Design review of a minibinder against a Rhizobium toxin

The target is a toxin from Rhizobium, or possibly one domain of it: MKKLVFSPSATSDIDQIYDYTEEKWGYERADDYVFALRDRCHALVKGIARGRKVNGIKRDYLALASGSHFIIYKDGAQTVTIIRILHQRMNIVAHL

The starting design is a minibinder of 82 residues: QSLLRRVRRAAFSVNFEILTSGDESKRAKEILKEQEEIAKEAERIAEELGEESEEAQEKLRELLERQNELLEEIIEIIENNQ

The predicted pose of the binder on its target:
């Protein structure tokens, strides 16, 4: 089974998503939402989910929708690397 | 940002690092358990004393300090296992 790795930028994205969600809806909703994002990331490793190519940037990046966010990742032979987690309203290319 | 919110955030960070890394070492399990006990104690303190009381804030600060120590330790463990 492939290893799941979060880039430093993706870790920062998770932190910001948690803080925003917690401020707006409380910690229980923030926990639920962010662990659901993690579960979607694990689904990529398990082969249960697969994103689509991100046009206009590095060709090996894929995007998978989760809630109100896109999980931007790279699917390597041994490792799934989470590059960014961006709100669906963001211009993906501008934030990569 | 209240001390209770900071404790909750630190608890989340410890849980996230351990569960996402998949580290099943004895020490990682101990850290997860201690973090859960700290988080439960923090909620109890805030509920019983009121999170804004001076006594609650002193206790929450001590719990937060302990949680930050756990977070630093688990991050180091994960990094050393790479």
């Amino acid at each position: 089974m492939k290893k799941l790795v979060f880039s430093p930028s993706a870790t920062s994205d998770i932190d910001q998503i948690y803080d925003y969600t917690e401020e707006k809806w409380g910690y229980e909703r923030a926990d639920d939402y962010v662990f659901a994002l993690r579960d979607r990331c694990h689904a990529l490793v398990k082969g249960i989910a697969r994103g689509r190519k991100v046009n206009g940037i590095k060709r090996d990046y894929l995007a998978l929708a989760s809630g109100s966010h896109f999980i931007i990742y790279k699917d390597g032979a041994q490792t799934v690397t989470i590059i960014r987690i961006l709100h669906q309203r963001m211009n993906i290319v501008a934030h990569l | 940002q209240s001390l209770l919110r900071r404790v909750r955030r630190a608890a989340f960070s410890v849980n996230f690092e351990i569960l996402t890394s998949g580290d099943e070492s004895k020490r990682a399990k101990e850290i997860l358990k201690e973090q859960e006990e700290i988080a439960k104690e923090a909620e109890r303190i805030a509920e019983e004393l009121g999170e804004e009381s001076e006594e609650a804030q002193e206790k929450l600060r001590e719990l937060l300090e302990r949680q930050n120590e756990l977070l630093e330790e688990i991050i180091e463990i994960i990094e050393n296992n790479q």

All structures and effects on binding described here are computed predictions, and none has been measured.

The first design puts histidine in place of Arg9 and aspartate in place of Asn15, both on the binder's first helix. Arg9 lies against target Asp15 and Tyr18 and forms salt bridges with Asp15 and Asp19, while Asn15 grazes target Phe35. With these edits, the binder is predicted to grip more loosely than the parent sequence, the best design so far. No reliable pose emerges. Removing a positive charge and adding a negative one plausibly suits this acidic surface poorly, and both edits are dropped.

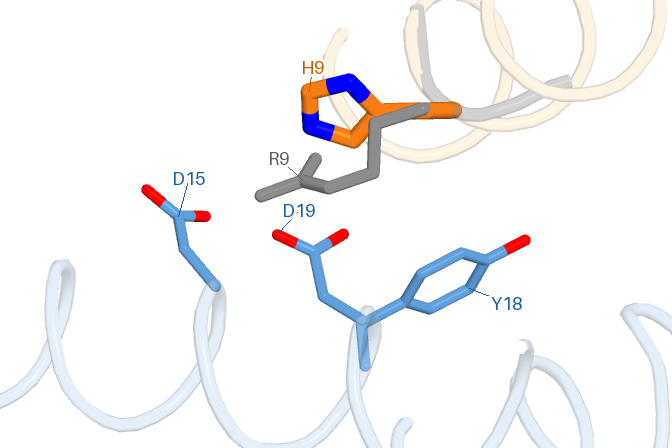
Histidine in place of Arg9, overlaid on the parent's pose, with the old side chain gray, the new one orange, and target Asp15, Tyr18 and Asp19 blue. Each close-up shows one of several predicted models, with close polar atoms joined by dashes; the text goes by what most predictions agree on, which may be fewer bonds.

The next design has arginine in place of Ile75, a third-helix residue with no lasting target contact. This form is predicted to perform on a par with the parent sequence. The arginine finds no steady partner either, which may explain the tie, and it is not kept.

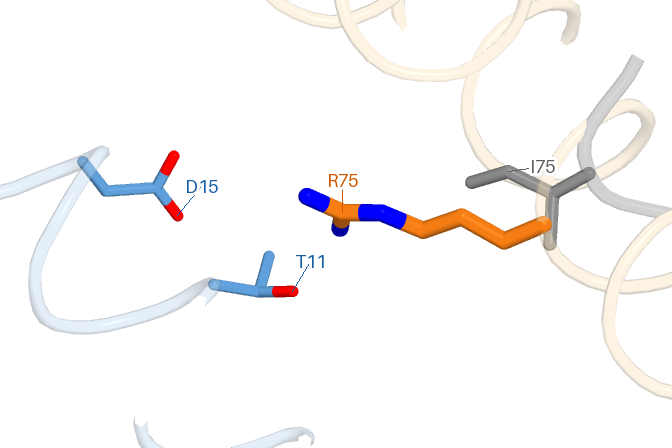
Arginine in place of Ile75, with target Thr11 and Asp15.

Histidine in place of Arg5 comes with isoleucine in place of Arg8. On the first helix, Arg5 makes a salt bridge with target Glu22, and Arg8 rests on target Tyr27. The computed effect is unfavorable, and the parent sequence stays. The variant cannot be placed with confidence. A lost charge pair is a reasonable suspect, though the edits cannot be separated.

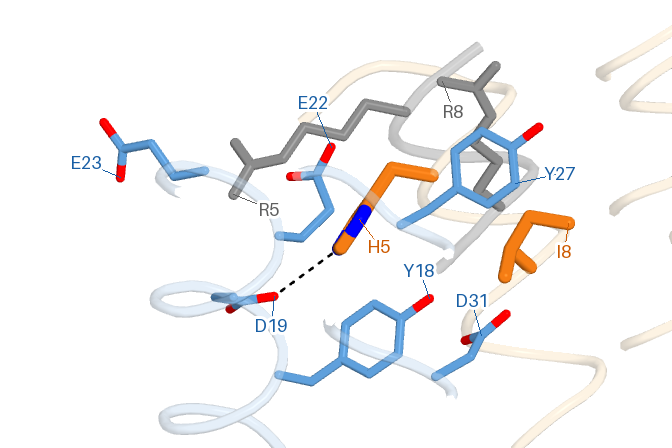
Histidine in place of Arg5 and isoleucine in place of Arg8, with target residues including Glu22 and Tyr27.

Another design combines methionine in place of Gln1, arginine in place of Phe12 and phenylalanine in place of Thr20. Gln1 has no steady contact, Phe12 sits among target Ile14, Tyr18, Val34 and Phe35, and Thr20 meets target Phe6. Relative to the parent sequence, this is predicted to be a poorer binder, and it is set aside. Its pose is uncertain, so the cost could lie in the lost ring, the added bulk at position 20, or the combination.

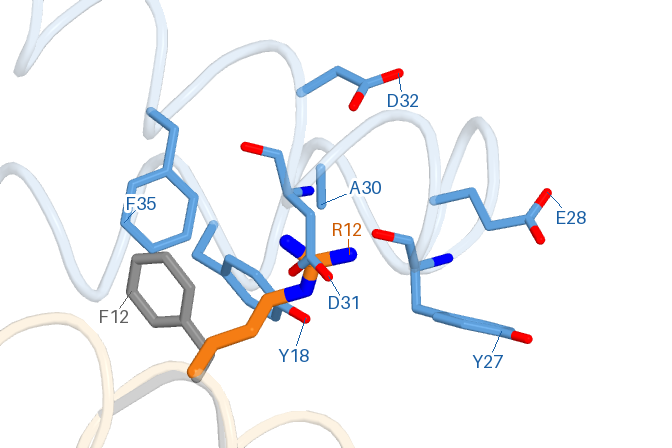
Arginine in place of Phe12, overlaid on the parent's pose, with target residues including Tyr18, Tyr27, Asp31 and Phe35.

Methionine in place of Gln1 is then joined by histidine in place of Glu17 on the first helix and alanine in place of Ile78 on the third. None of the old residues touches the target consistently. Once these edits are made, the binder is expected to grip more tightly than the parent sequence, and all three carry forward. The new residues make no steady contacts either, so contacts do not explain the gain. Shedding a negative charge near an acidic target may contribute.

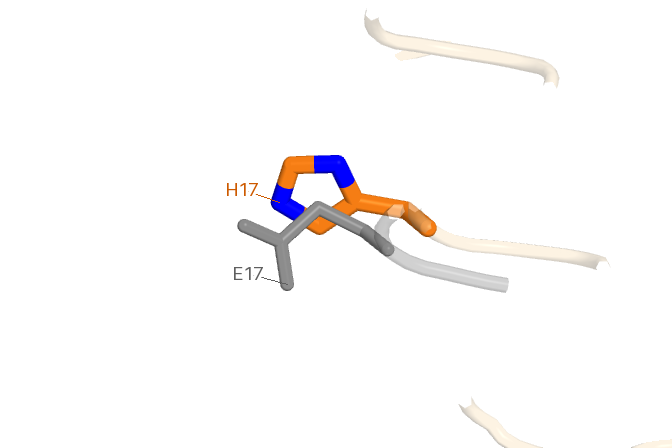
Histidine in place of Glu17, with no target residue near enough to draw.

Next come asparagine in place of Arg9, tyrosine in place of Phe12 and isoleucine in place of Asn15. Arg9 pairs with target Asp15 and Asp19 and leans on Tyr18, Phe12 covers target Tyr18, Val34 and Phe35, and Asn15 brushes that same Phe35. This form is predicted to perform far worse than the parent sequence and is discarded. It has no dependable pose. Neutral asparagine cannot replace the salt bridges, which may account for part of the loss.

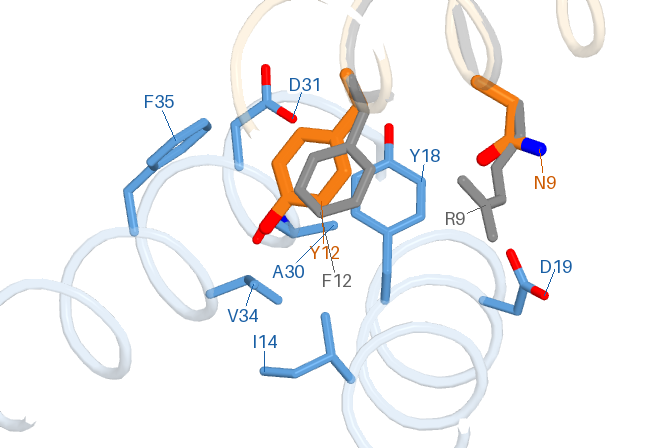
Tyrosine in place of Phe12 and asparagine in place of Arg9, overlaid on the parent's pose, with target residues including Tyr18, Asp19 and Phe35.

Leucine in place of Phe12 is paired with proline in place of Glu43. Phe12 contacts target Tyr18, Val34 and Phe35, while Glu43, on the second helix, only just reaches target Tyr27. The prediction is strongly unfavorable, and neither edit is kept. No clear binding mode appears. Proline may disrupt its helix, and leucine offers less surface than the ring.

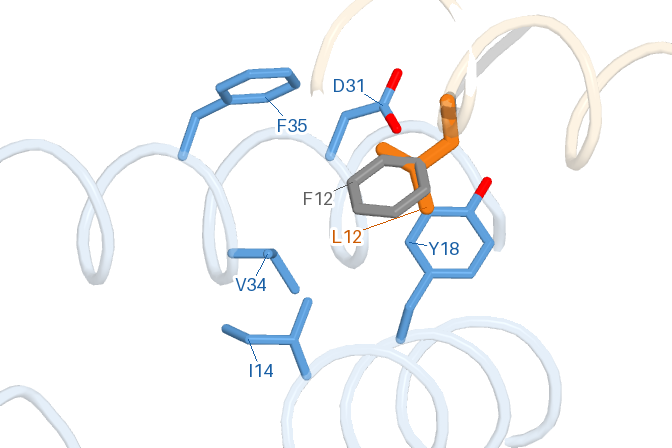
Leucine in place of Phe12, overlaid on the parent's pose, with target Ile14, Tyr18, Asp31, Val34 and Phe35.

Arginine in place of Ile75 is tried alone on the current parent sequence, where the isoleucine still lacks a steady contact. The edit makes a better predicted binder and carries forward. Arg75 shows no consistent contact to explain this, although general attraction to the acidic surface is possible. The same edit was neutral earlier, so its value may depend on the surrounding sequence.

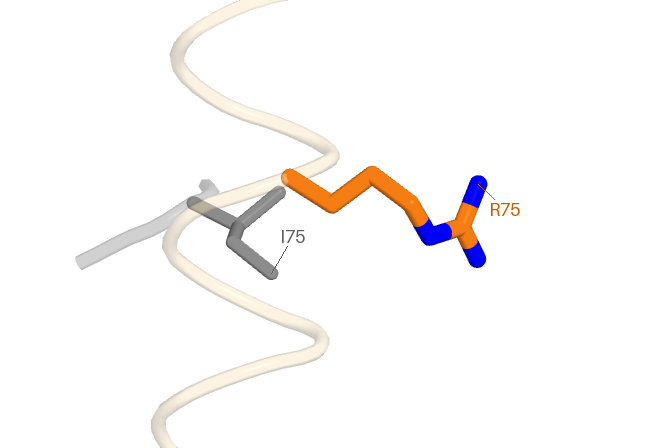
Arginine in place of Ile75, with no target residue within drawing range.

The following design has arginine in place of Phe12 and lysine in place of Asn15. Phe12 nestles against target Ile14, Tyr18, Val34 and Phe35, and Asn15 skims the last of these. With both edits, the modelled grip is far looser than that of the parent sequence, which stays. The pose is unresolved. Two new charges beside target Phe35 may be more than this hydrophobic patch accommodates.

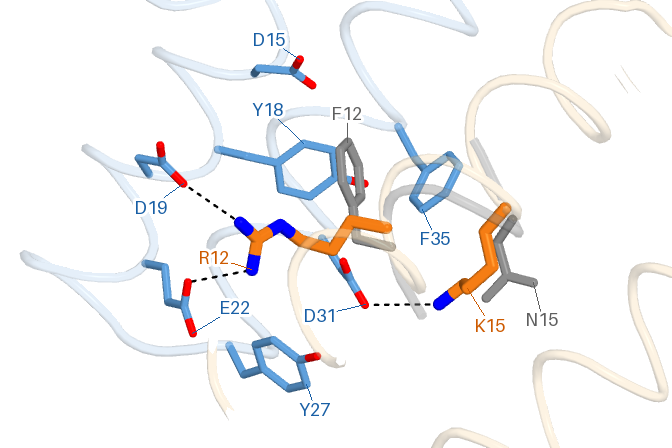
Arginine in place of Phe12 and lysine in place of Asn15, with target residues including Tyr18, Asp31 and Phe35.

Lysine in place of Ser13 comes with arginine in place of Leu19, both on the first helix. Ser13 has no regular partner, and Leu19 rests on target Phe35. This form is predicted to outperform the parent sequence and replaces it. The pose shifts: Lys13 lies against target Asp15 and forms a salt bridge with target Asp19, while binder Arg19 makes no steady contact. Binder Arg9 trades its bridge to target Asp15 for one to Glu22, Arg5 gains a hydrogen bond to that glutamate's backbone, and Arg8 leaves target Tyr27. Better charge pairing is the likely benefit, but either edit could drive the shift.

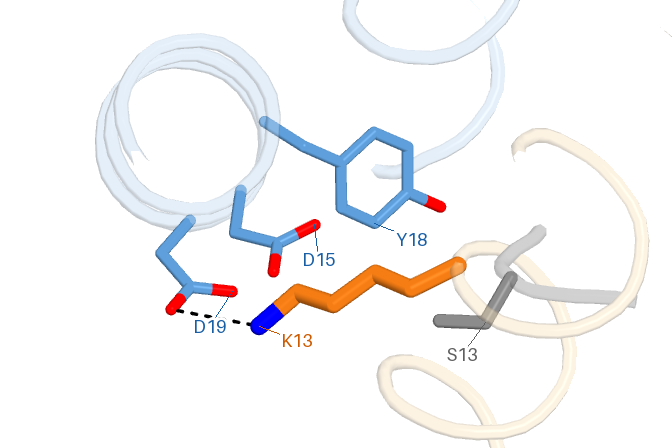
Lysine in place of Ser13, with target Asp15, Tyr18 and Asp19.

Leucine in place of Phe12 is now combined with glutamine in place of Thr20. In the shifted pose, Phe12 touches target Tyr18, Asp31, Val34 and Phe35, and Thr20 touches target Phe6 and Arg38. The computed effect is unfavorable, and the edits are dropped. Leu12 meets target Tyr18, Tyr27 and Asp31, and Gln20 keeps only Phe6. Binder Lys13 and Phe16 gain contact with target Tyr18, but Arg9 loses it, along with a bridge to target Glu23, and Ala78 leaves target Pro8. The rearrangement seems to cost more than it returns.

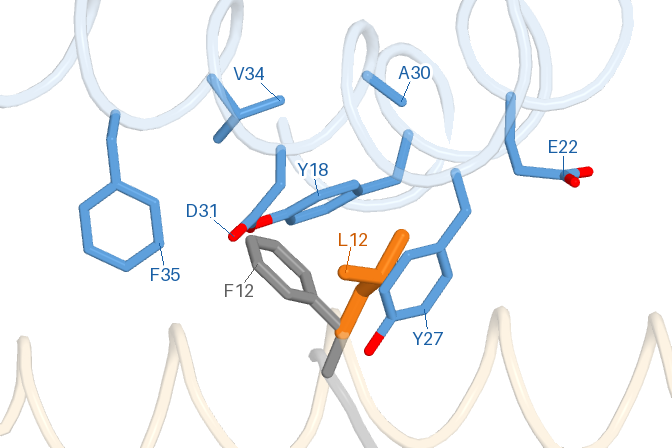
Leucine in place of Phe12, with target residues including Tyr18, Tyr27 and Asp31.

Isoleucine in place of Phe12 accompanies leucine in place of Glu79. Phe12 has the same neighbors as before, and Glu79, on the third helix, lies against target Pro8. Relative to the parent sequence, this is predicted to be a much poorer binder, and it is not kept. Leu79 still reaches Pro8, while Ile12 retains only target Tyr18. A short, branched side chain may fit poorly here, though the other edit could also matter.

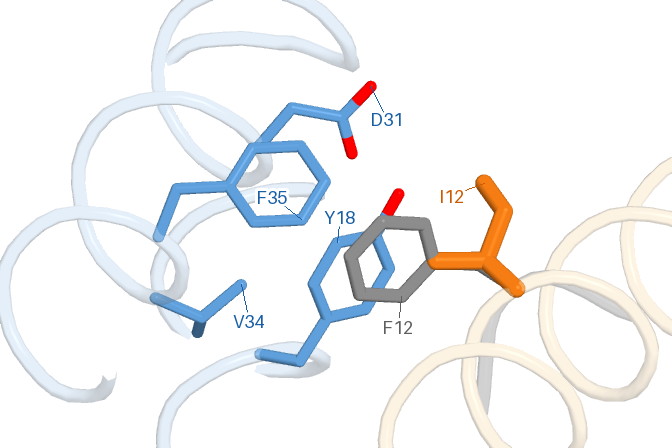
Isoleucine in place of Phe12, with target Tyr18, Asp31, Val34 and Phe35.

Another design has alanine in place of Phe16, asparagine in place of Glu79 and arginine in place of Asn81. Phe16 projects from the first helix onto target Ile14, Val34, Phe35 and Arg38, Glu79 meets target Pro8, and Asn81 grazes target Val5. Once these edits are made, the binder is expected to hold far more loosely than the parent sequence, which is retained. No trustworthy pose results. Alanine probably leaves the hydrophobic patch unfilled, although that edit is not isolated.

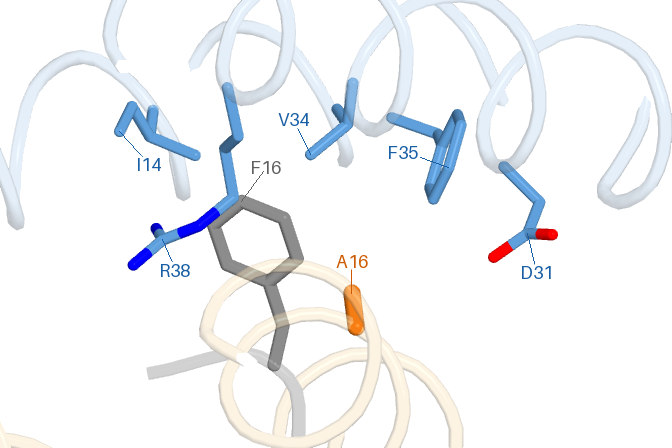
Alanine in place of Phe16, with target Ile14, Asp31, Val34, Phe35 and Arg38.

Leucine in place of Arg9 is paired with valine in place of Ile74. Arg9 now lies along target Tyr18, bridges to Asp19, Glu22 and Glu23, and hydrogen bonds to the Asp19 backbone. Ile74, on the third helix, has no steady contact. This form is predicted to perform far worse than the parent sequence and is discarded. Its placement is uncertain, but leucine can make none of the arginine's polar interactions, which is the likeliest cause.

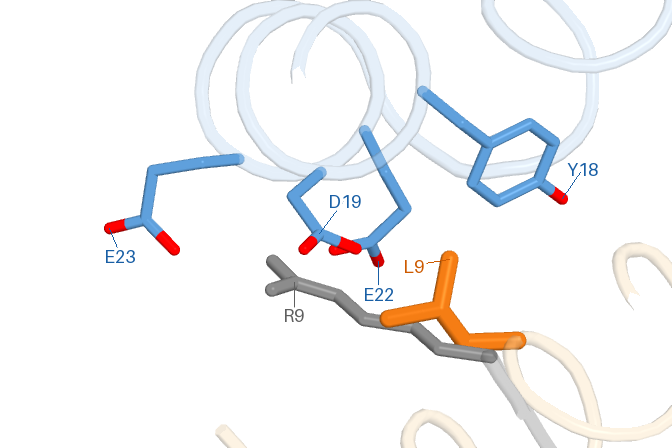
Leucine in place of Arg9, with target Tyr18, Asp19, Glu22 and Glu23.

Next are isoleucine in place of Phe16 and threonine in place of Arg75. Phe16 covers target Ile14, Val34, Phe35 and Arg38, and Arg75 by now has a hydrogen bond to target Ser12 and a salt bridge to Asp15. The prediction is strongly unfavorable, so the parent sequence stays. There is no reliable pose to inspect. Losing the broad ring, the arginine's long polar reach, or both could be responsible.

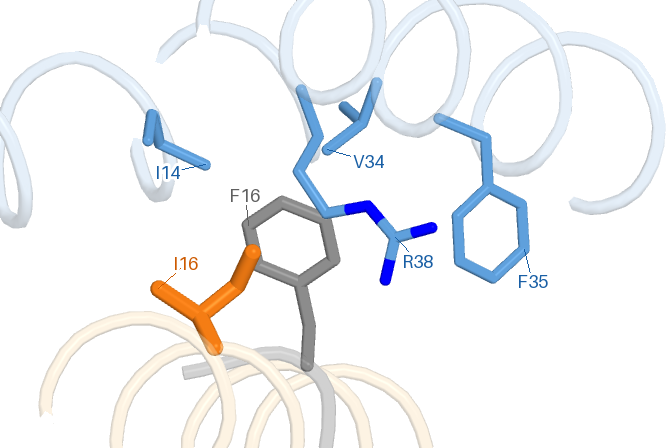
Isoleucine in place of Phe16, with target Ile14, Val34, Phe35 and Arg38.

Proline in place of Arg5 comes with leucine in place of Ile74. Arg5 holds target Glu22 by a salt bridge and a backbone hydrogen bond, while Ile74 has no regular target partner. The edits make a far poorer predicted binder than the parent sequence and are dropped. The variant settles into no clear pose. Proline removes the charge and may also distort the start of the first helix.

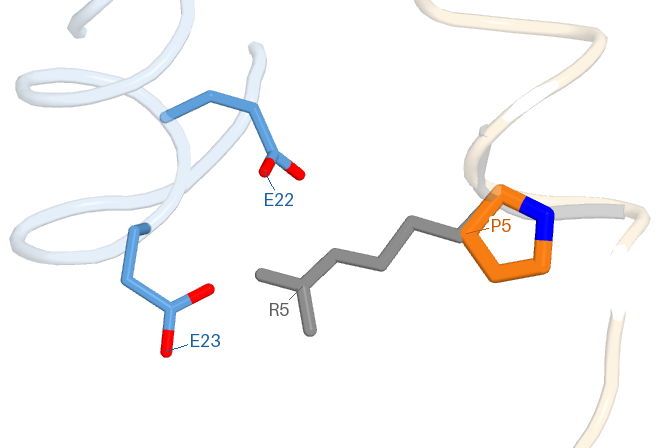
Proline in place of Arg5, overlaid on the parent's pose, with target Glu22 and Glu23.

Arginine in place of Phe12 is combined with serine in place of Glu30. Phe12 contacts target Tyr18, Asp31, Val34 and Phe35, and Glu30, on the second helix, has no steady contact. With these edits, the binder is predicted to grip more tightly than the parent sequence, and both are kept. Arg12 lies against target Tyr18 and Tyr27, and binder Lys13 also gains Tyr18. Ser30 has no lasting contact. Arginine's flat, charged group often suits aromatic rings, and both edits make the binder more positive, so either may help. The earlier losing designs with Arg12 had different companion edits and preceded the pose shift, which may explain the reversal.

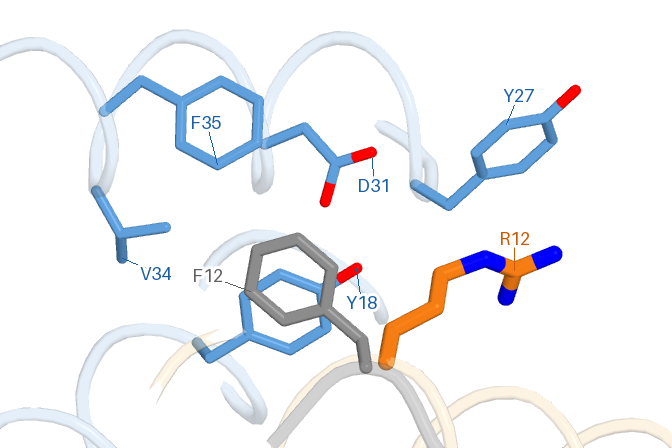
Arginine in place of Phe12, with target Tyr18, Tyr27, Asp31, Val34 and Phe35.

This design is the best overall, with a confidently modelled interface and far better predicted binding than the start. It carries the new residues Met1, Arg12, Lys13, His17, Arg19, Ser30, Arg75 and Ala78.

Its sequence is: MSLLRRVRRAARKVNFHIRTSGDESKRAKSILKEQEEIAKEAERIAEELGEESEEAQEKLRELLERQNELLEEIREIAENNQ

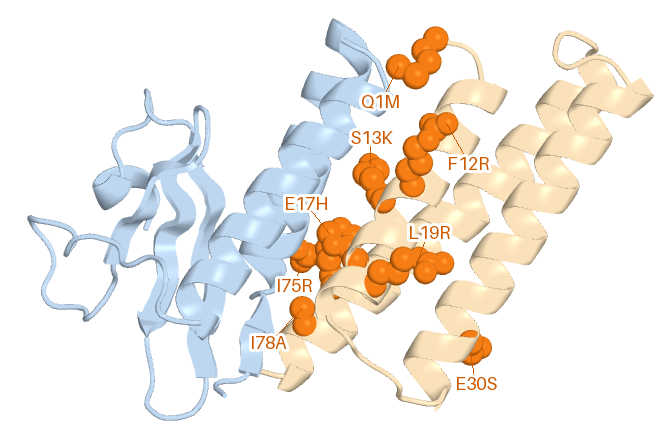
The final complex, with the target pale blue, the binder pale orange, and side chains that differ from the start as orange spheres.

The predictions favor a first helix that presents long, positive side chains to the target's acidic stretch. Binder Arg5 pairs with target Glu22, Arg9 with Asp19 and Glu22, and Lys13 with Asp19. They also favor a large aromatic residue at binder position 16, over target Ile14, Val34, Phe35 and Arg38, and a compact threonine at position 20, beside target Phe6 and Arg38. Position 12 depends on context: phenylalanine serves in the earlier parents, and arginine against target Tyr18 and Tyr27 serves in the final one.

Around this core, binder His17 touches target Thr11 and Ile14 and hydrogen bonds to Asp15, Met1 meets target Glu23, and Arg75 hydrogen bonds to target Ser12. Binder Ala78, Glu79 and Gln82 gather around target Pro8. Several of these contacts appear only after later edits, so positions that look idle are worth revisiting.

The predictions disfavor designs that remove the charge at binder positions 5 or 9, shrink Phe16, enlarge Thr20, replace Asn15, put leucine or isoleucine at position 12, or introduce proline into a helix. Each of these changes is seen only alongside other edits, so the warnings are firmest where the pattern repeats, as it does for Arg5, Arg9 and Phe16.